# Mutating an antibody Fv against a Sulfitobacter histidine kinase

The target is a histidine kinase from Sulfitobacter, possibly a single domain of it: MIDWLKINSLRDEIGKDDFPEVVEIFIEEVAEMISGLPPKGSRDTLGADLHALKGSALNLGFADFANLCQIGETRAANGDAAGIELEPILKCYEESKNAFLSGLENGKLT

The starting Fv, numbered sequentially along each chain (H: heavy, L: light, with target residues unprefixed): VH: EVQLVESGGGLVQPGGSLRLSCAASGFTYKVYTDHWVRKAPGKGLEWVARIHGVLQLARYADSVKGRFTISADTSKNTAYLQMNSLRAEDTAVYYCSRNSPKGKKGMAYWGQGTLVTVSS VL: DIQMTQSPSSLSASVGDRVTITCRASQDISNELAWYQEKPGKAPKLLIYSASSLESGVPSRFSGSRSGTDFTLTISSLQPEDFATYYCQQGKRVPLTFGQGTKVEIK

Backbone model:
């Protein structure tokens, strides 16, 4: 679900004092992107939207979420954006976010 | 002393491409957001794109989505705007800008701009 | 998209006048509003961020305030260097959007 080695590496590169700001930016940006998905947004751009979400997910090691975004992106590229099931993707994100935030509180970072 | 310097503007025909660069120097903080903002003749400021340098998260105005790509090379302290399928309405002075540090959301630092003219 | 409606679009004032410029957001943007000053041939300059926070190096005659979705830039005593165009900008949602600008001219 979460690649904590990637998260630790990013935190070490940025520094402990600045890392909370990066977490806040990530959470805010992904929330805003998700709010623009169907049904509020169009399935015409869904492939590009999932591609962007996948890139964000990989940067913070949200491996399972990134994989589901990739699967959806591939379906859109094959002409089946209408068939993409968003509910499992969004559920995976919420679970990944909760695990990430819980792990930050419970000392998964070293 | 902090500085942003744009380059790459010029005259281009409709349908053409240009790549703008924004070279940053003197900044001491690692968490940053860079923007491109343009001002067309006789018009106001228009936000074009942003990128979060650490997260590499790019977002675009609807008017340029699919035609423009913002990127950042952190090893060179440089942001880029690749502009494809240019139109006459893309004619403007293009500014790069950077947010203040520590989650402040104002664009505190600006370059002097580079002119892009899209004309037959 | 969040529209930023700025008023007035222009005004004439004398040195020493109190100047007020308003900006209304089409939906809630919390305090994520910035004010910029633009002079001909120069890059915009940040004056106010987070609706009311004064940027470093900006004179204290500039202030910002918020009431719901209504935002105000105030210049308490206009100086010769303050004749410029002013823009508000919301930072809450992509696309980030500017008001149409307010030109402050010498009377």
């Amino acid at each position: 679900m979460i690649d904590w080695l990637k998260i630790n590496s990013l935190r070490d590169e940025i520094g402990k004092d600045d890392f909370p700001e990066v977490v806040e930016i990530f959470i805010e940006e992904v929330a805003e992107m998700i709010s623009g998905l169907p049904p509020k947004g169009s399935r015409d751009t869904l492939g590009a939207d999932l591609h962007a979400l996948k890139g964000s997910a990989l940067n913070l090691g949200f491996a399972d979420f990134a994989n589901l975004c990739q699967i959806g992106e591939t379906r859109a590229a094959n002409g089946d954006a209408a068939g993409i099931e968003l509910e499992p993707i969004l559920k995976c994100y919420e679970e990944s976010k909760n695990a990430f935030l819980s792990g930050l509180e419970n000392g998964k970072l070293t | 002393e902090v500085q942003l310097v744009e380059s790459g503007g010029g005259l281009v025909q409709p349908g053409g491409s240009l790549r703008l660069s924004c070279a940053a120097s003197g900044f001491t903080y690692k968490v940053y957001t860079d923007h491109w903002v343009r001002k067309a003749p006789g018009k106001g400021l228009e936000w074009v794109a942003r990128i979060h340098g650490v997260l590499q998260l790019a977002r675009y105005a609807d008017s340029v989505k699919g035609r423009f790509t913002i990127s950042a090379d952190t090893s060179k302290n440089t942001a880029y705007l690749q502009m494809n399928s240019l139109r006459a309405e893309d004619t403007a002075v293009y500014y790069c800008s950077r947010n203040s540090p520590k989650g402040k959301k104002g664009m505190a630092y600006w370059g002097q701009g580079t002119l892009v003219t899209v004309s037959s | 998209d969040i529209q930023m409606t700025q008023s007035p679009s222009s005004l004439s004032a004398s040195v020493g006048d109190r100047v007020t410029i308003t900006c209304r957001a089409s939906q809630d943007i919390s305090n994520e509003l910035a004010w910029y000053q633009e002079k001909p041939g120069k890059a915009p300059k940040l004056l106010i961020y987070s609706a009311s926070s004064l940027e470093s190096g900006v004179p204290s005659r500039f202030s910002g305030s918020r009431s719901g979705t209504d935002f105000t830039l105030t210049i308490s005593s206009l100086q010769p260097e303050d004749f410029a165009t002013y823009y508000c900008q919301q930072g809450k949602r992509v696309p980030l959007t500017f008001g149409q600008g307010t030109k402050v001219e010498i009377k």

All structures and effects on binding here are computed, and none has been tested by experiment.

1. What happens when the starting design receives H:Y29K, H:K30R, H:L57F and H:G103R? The combination is computed to be favorable and becomes the working design. H:K29 forms a salt bridge with D18, where tyrosine had no lasting contact, and H:R30 trades lysine's hydrogen bond to the E13 backbone for a salt bridge with E13 and packing against E13 and I14. H:F57 keeps leucine's contacts with E29 and S56 and adds F26 and M33. H:R103 retains the backbone hydrogen bond to E21 while reaching I25 and pairing with E29. Added positive charge and broader nonpolar packing probably outweigh losses such as the H:K105 bridge to E28, though no single mutation can be credited.

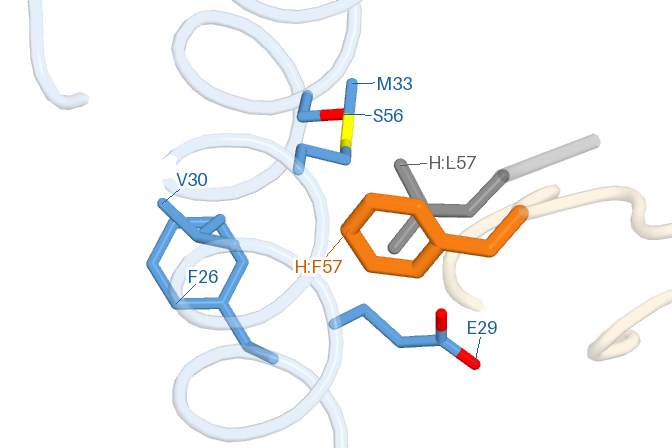
H:L57F, with the old side chain in gray, the new one in orange, and target residues F26, E29, V30, M33 and S56 in blue. Dashes in these pictures mark polar contacts in a single prediction; the text counts only contacts that most of the models share.

2. How do H:T33D, H:K105H and L:E32Y compare with the working design? They are computed to be unfavorable. None of these positions holds a contact with the target, before or after. Elsewhere H:H52 gains a hydrogen bond to E29, but H:K29 loses D18 and H:R103 loses its backbone bond to E21, suggesting an indirect effect on how the loops sit.

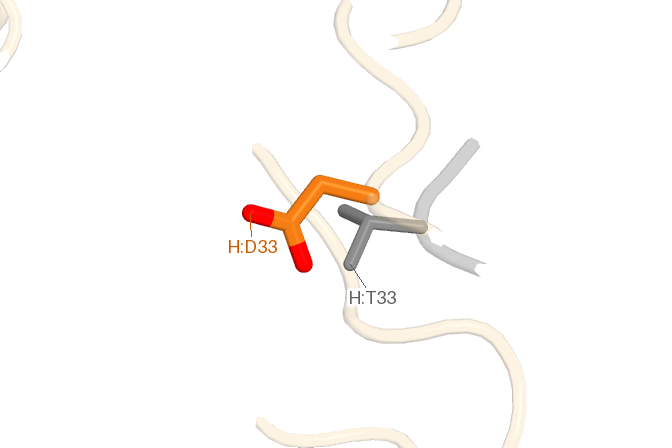
H:T33D, with no target residue near enough to draw.

3. What follows from H:V54Q, H:L55A, H:K102T and H:K104Y? This variant is computed to be strongly unfavorable, and it cannot be placed reliably on the target. Previously H:L55 lay against V22, I25 and F26, and H:V54 against I14, while the lysines only grazed the surface. Losing nonpolar bulk at that patch is a plausible cause.

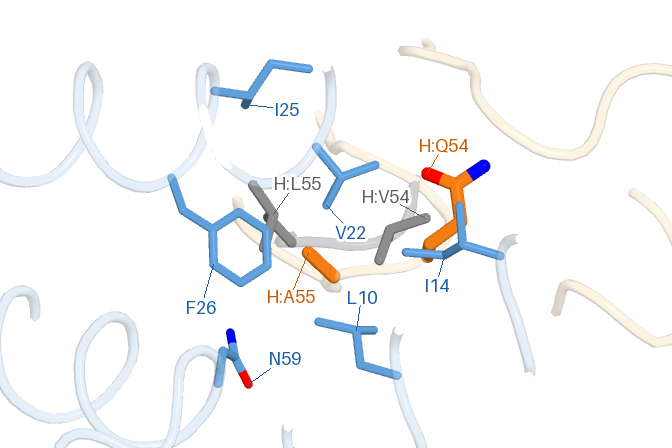
H:L55A and H:V54Q near target residues I14, V22, I25 and F26.

4. Do H:R50F, H:V54N, H:F57N and H:R103K help or hurt? The computed effect is unfavorable. H:F50 still touches E29 but cannot form arginine's salt bridge, and H:K103 holds none of the contacts of H:R103 despite its charge. H:N54 adds packing against V22, whereas H:N57 loses F26 and only skims the rest of the ring's site. Reduced pairing with E29 and reduced packing may both contribute.

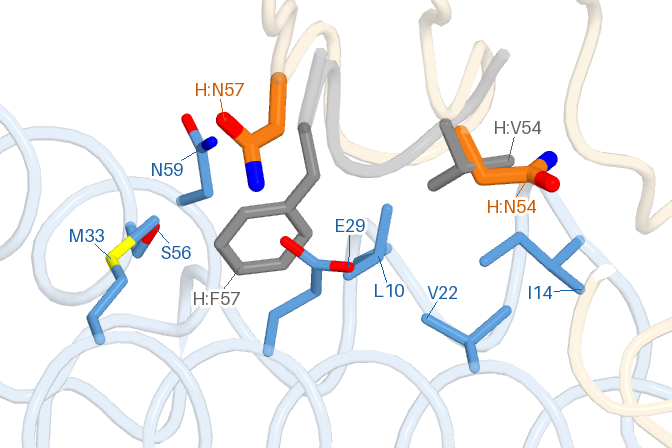
H:F57N and H:V54N beside target residues I14, V22, E29 and M33.

5. Where do H:L55I, H:F57I, H:P101Y and H:R103N lead? Together they are computed to be unfavorable. H:I55 loses V22 and H:I57 loses F26, which suggests that shape matters as well as hydrophobicity. H:N103 gives up the arginine's contacts with E21, I25 and E29, while H:Y101, like the proline, scarcely meets the target.

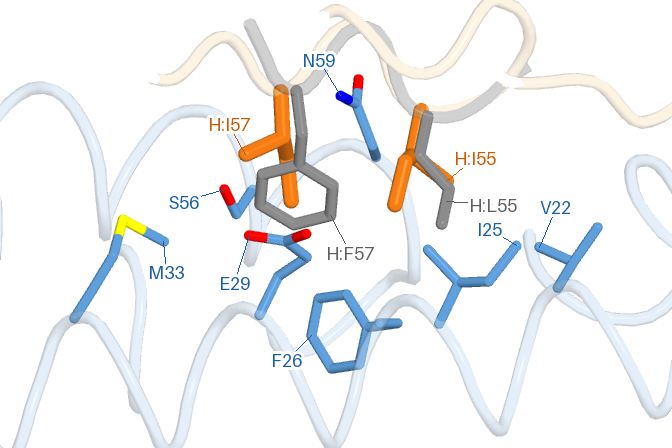
H:L55I and H:F57I with target residues V22, I25, F26 and M33.

6. What is the effect of H:V54W, H:F57W, H:P101K and H:K102N? It is computed to be highly unfavorable. H:W54 extends from I14 to L10 and V22, and H:W57 keeps the phenylalanine's partners while adding a hydrogen bond to S56. Between them, however, H:L55 loses V22 and F26, so the larger rings may push it out of place. The other mutated positions have little contact either way.

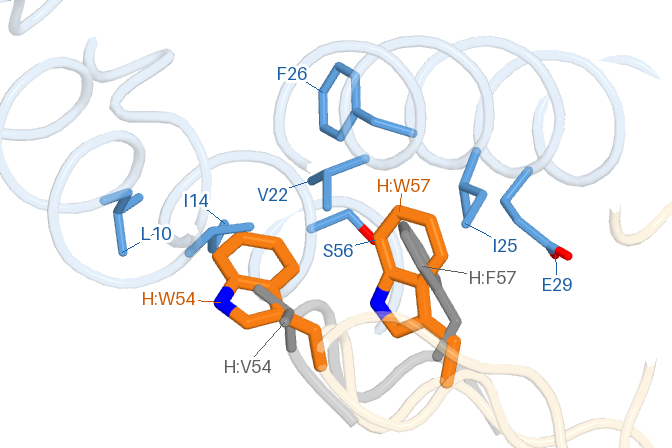
H:F57W and H:V54W among target residues L10, I14, V22, F26 and S56.

7. How does the design fare with H:K29E, H:R30K, H:R50Y and H:R103Y? The result is computed to be strongly unfavorable. The salt bridges from these positions to D18, E13 and E29 all disappear. H:K30 and H:Y50 offer hydrogen bonds instead, while H:E29 and H:Y103 find no stable partner. Removing positive charge opposite an acidic surface probably costs more than a new bridge from H:K65 to D49 returns.

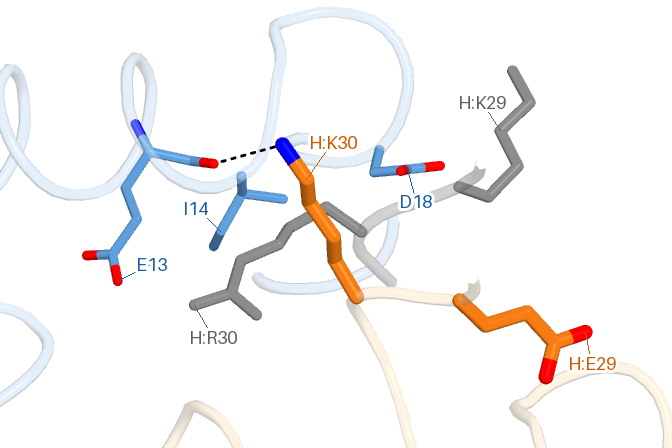
H:R30K and H:K29E near target residues E13, I14 and D18.

8. What comes of H:G53N, H:K105H, H:M107L and L:S53T? This set is computed to be unfavorable. Neither the old nor the new residues engage the target consistently. H:P101 gains packing against E21 and I25 as H:R103 loses its hold on them, hinting at a rearranged CDR-H3 loop, but the contacts do not reveal which mutation is responsible.

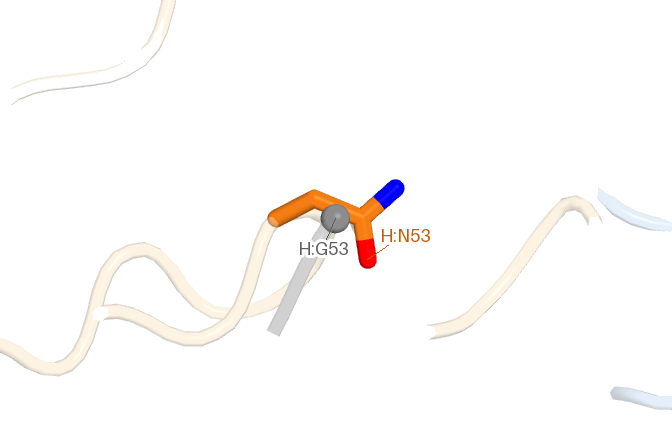
H:G53N, with no target residue within drawing range.

9. Which way do H:K29R, H:L55T, H:F57L and H:R59Y move the prediction? They are computed to be very unfavorable. H:R29 preserves the bridge to D18, but H:T55 loses V22 and I25, and H:L57 exchanges F26 for V30 and A52. H:Y59 replaces salt bridges to E29 and E32 with packing and hydrogen bonding. The new contacts apparently cannot stand in for the old charge pairs and hydrophobic fit.

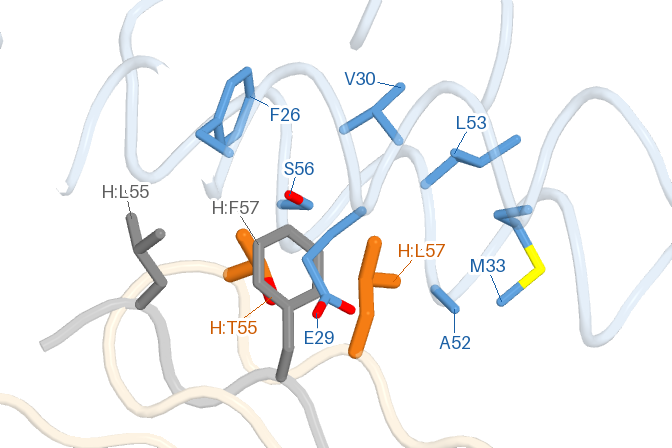
H:F57L and H:L55T with target residues F26, E29, V30, M33 and A52.

10. What do H:T33D, H:G53N and H:K105H do together? They are computed to be favorable, and all three join the working design. None of these positions contacts the target steadily, before or after. Nearby, the backbone hydrogen bond of H:L55 moves from N59 to S56, and the H:V54 backbone takes up N59, so CDR-H2 may settle more comfortably. Each mutation also appears in unfavorable variant 2 or 8, suggesting that its value depends on what accompanies it.

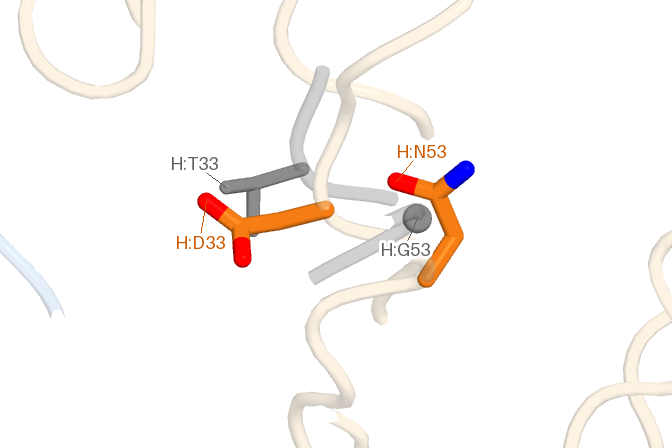
H:T33D and H:G53N, with no target residue close enough to show.

11. How does this working design respond to H:N53S, H:F57M, H:R103G and L:S53T? The change is computed to be strongly unfavorable. H:M57 retains E29, M33 and S56 but misses F26, and H:G103 loses everything the arginine touched. H:S53 and L:T53 stay out of steady contact, while H:L55 loses its bond to S56. Giving up contacts gained in variants 1 and 10 is the likely cost.

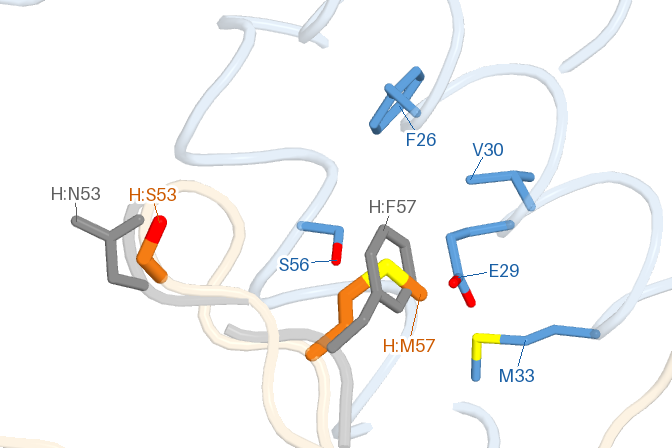
H:F57M and H:N53S near target residues F26, E29, M33 and S56.

12. What about H:R30K, H:N53G, H:F57M and H:R103A? These are computed to be highly unfavorable. H:K30 keeps I14 but drops the hydrogen bond to E13, H:M57 loses F26 and M33, and H:A103 merely brushes E21. H:G53 has no direct partner, yet the neighboring backbone bonds to N59 and S56 vanish. The penalty may be spread across all the heavy-chain binding loops.

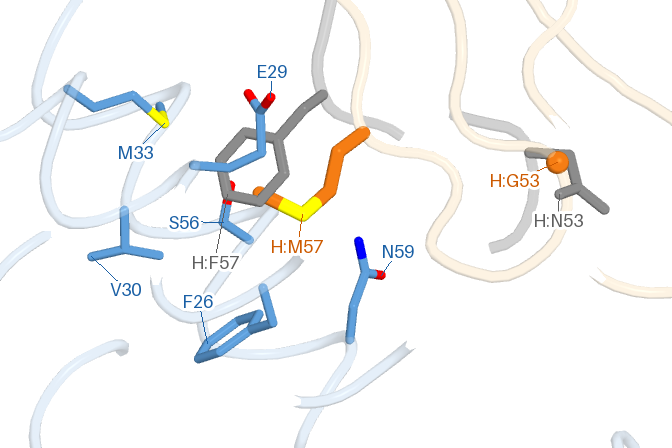
H:F57M and H:N53G beside target residues F26, M33, S56 and N59.

13. What results from H:R30L, H:L55A and H:R59N? The variant is computed to be very unfavorable, with no dependable bound arrangement. It removes the arginine beside E13 and I14, the arginine paired with E29 and E32, and the leucine covering V22, I25 and F26. H:L55A also features in variant 3, which points to the leucine's importance without isolating it.

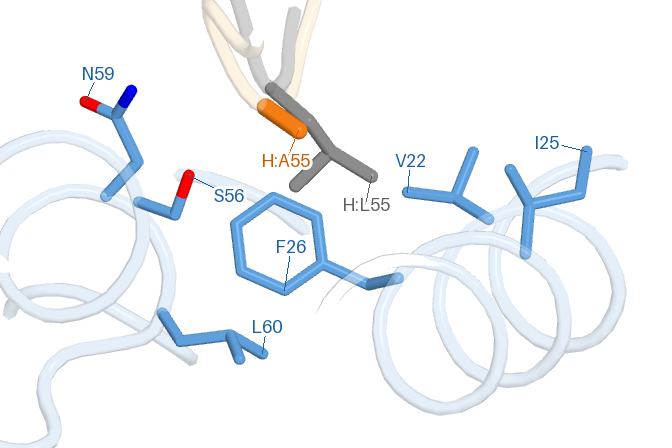
H:L55A with target residues V22, I25, F26 and S56.

14. Are H:R30V, H:V31S, H:R50K and H:L55F a gain or a loss? They are computed to be unfavorable by a wide margin. H:V30 loses the bond to E13, and H:S31 gives up valine's packing against I14, D18 and V22, although H:K50 keeps the E29 bridge. H:F55 reaches N59 and L60 but leaves I25, and its backbone bond shifts from S56 to N59. Looser CDR-H1 packing and an altered CDR-H2 fit could both matter.

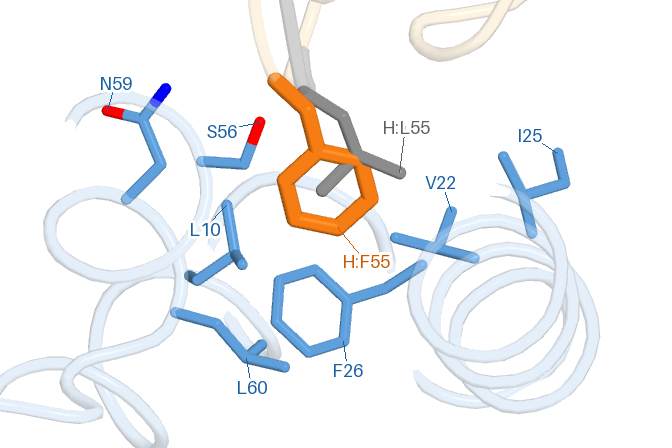
H:L55F among target residues V22, I25, F26, N59 and L60.

15. How do H:R30Y, H:R50H and H:F57L perform? Their computed effect is strongly unfavorable. H:Y30 still engages E13 and I14, but H:H50 hardly reaches E29, and H:L57 loses F26 and M33. The bridge from H:K29 to D18 also goes. Histidine, shorter than arginine and mostly neutral, is probably a poor partner for E29 from this position.

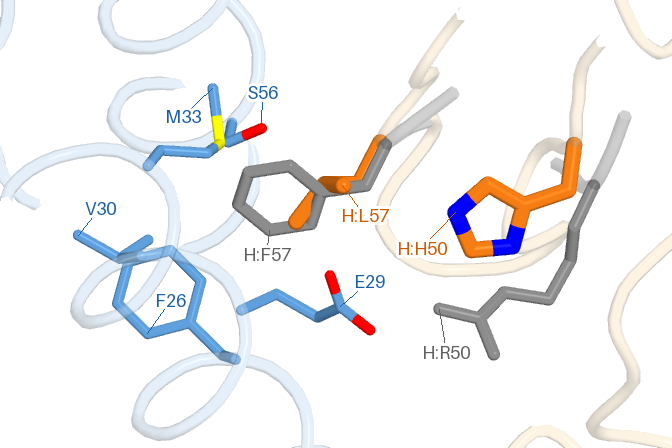
H:F57L and H:R50H near target residues F26, E29 and M33.

16. What happens with H:V54L, H:R59Y and H:R103L? This combination is computed to be highly unfavorable, and its position on the target is too uncertain to assign contacts. Both replaced arginines paired with E29, and H:R59 also with E32, so lost charge complementarity is a reasonable explanation. The role of H:V54L, at a position whose backbone bonded to N59, is unclear.

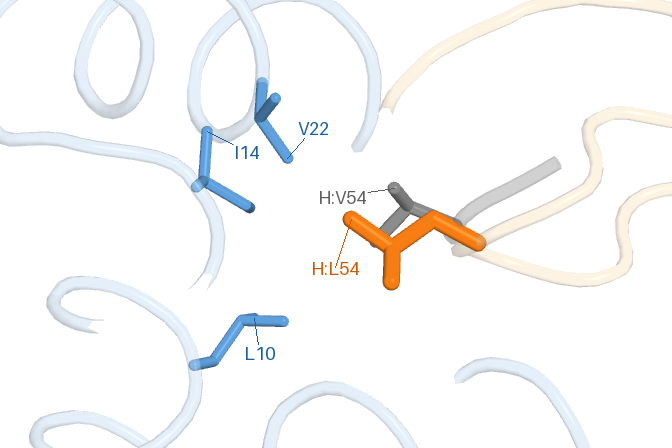
H:V54L beside target residues L10, I14 and V22.

17. What is predicted for H:R30L, H:R50H, H:V54L and H:F57Y? The set is computed to be very unfavorable and yields no trustworthy model of the complex. It removes the arginines that engaged E13 and E29, enlarges H:V54, and adds a hydroxyl to the ring that lay against F26 and M33. Any of these could contribute.

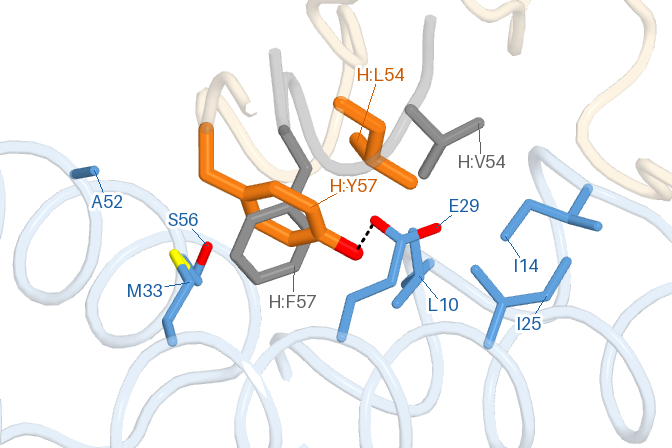
H:F57Y and H:V54L with target residues I14, I25, E29, M33 and S56.

18. How do H:V31T, H:R103G and H:K104P turn out? They are computed to be unfavorable. H:T31 keeps valine's packing and adds a hydrogen bond to D18, and H:P104 loses only a glancing touch on E24, which H:K102 now pairs with. H:G103, however, forfeits E21, I25 and E29, a loss that probably outweighs those gains.

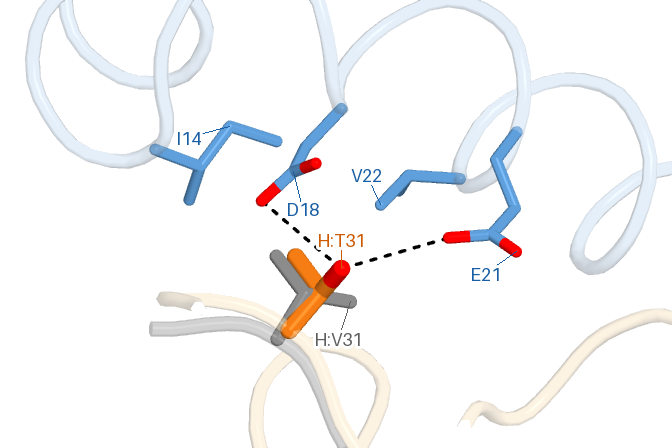
H:V31T near target residues I14, D18, E21 and V22.

The best design overall is variant 10, which carries H:Y29K, H:K30R, H:T33D, H:G53N, H:L57F, H:G103R and H:K105H and is computed to be far more favorable than the start.

Its sequence: VH: EVQLVESGGGLVQPGGSLRLSCAASGFTKRVYDDHWVRKAPGKGLEWVARIHNVLQFARYADSVKGRFTISADTSKNTAYLQMNSLRAEDTAVYYCSRNSPKRKHGMAYWGQGTLVTVSS VL: DIQMTQSPSSLSASVGDRVTITCRASQDISNELAWYQEKPGKAPKLLIYSASSLESGVPSRFSGSRSGTDFTLTISSLQPEDFATYYCQQGKRVPLTFGQGTKVEIK

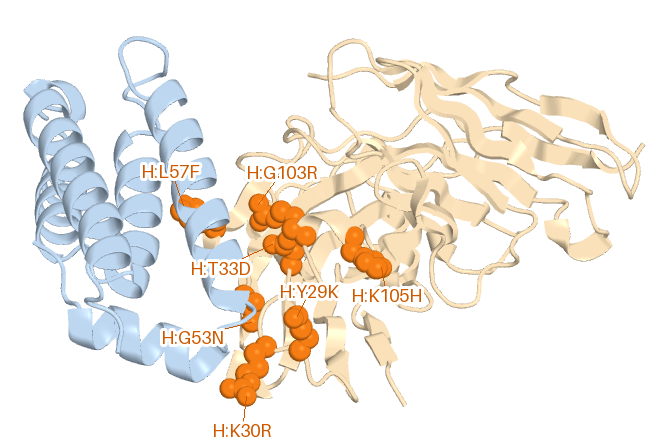
The final complex, with the target in pale blue, the binder in pale orange, and side chains that differ from the start as orange spheres.

Against this target, the predictions favor a hydrophobic center surrounded by positive charge, all supplied here by the heavy chain. The center is H:L55 against V22, I25 and F26, together with H:F57 against F26, E29, M33 and S56. H:V31 and H:H52 extend that packing. Around it, H:R50, H:R59 and H:R103 converge on E29, H:R59 also pairs with E32, H:K29 and H:K102 pair with D18, and H:R30 lies beside E13 and I14. Arginine seems especially suited to H:103, where it can both lie across I25 and reach E29. The predictions also favor H:D33, H:N53 and H:H105 as a group, perhaps because they help position the CDR-H2 backbone against S56 and N59.

The same predictions argue against neutralizing or reversing the charges that face the target, against smaller, bulkier or differently branched side chains in place of H:L55, and against replacing H:F57, even with another aromatic residue. Because every variant changes several positions, these preferences are inferred from recurring patterns, and an added contact is best judged by what it displaces.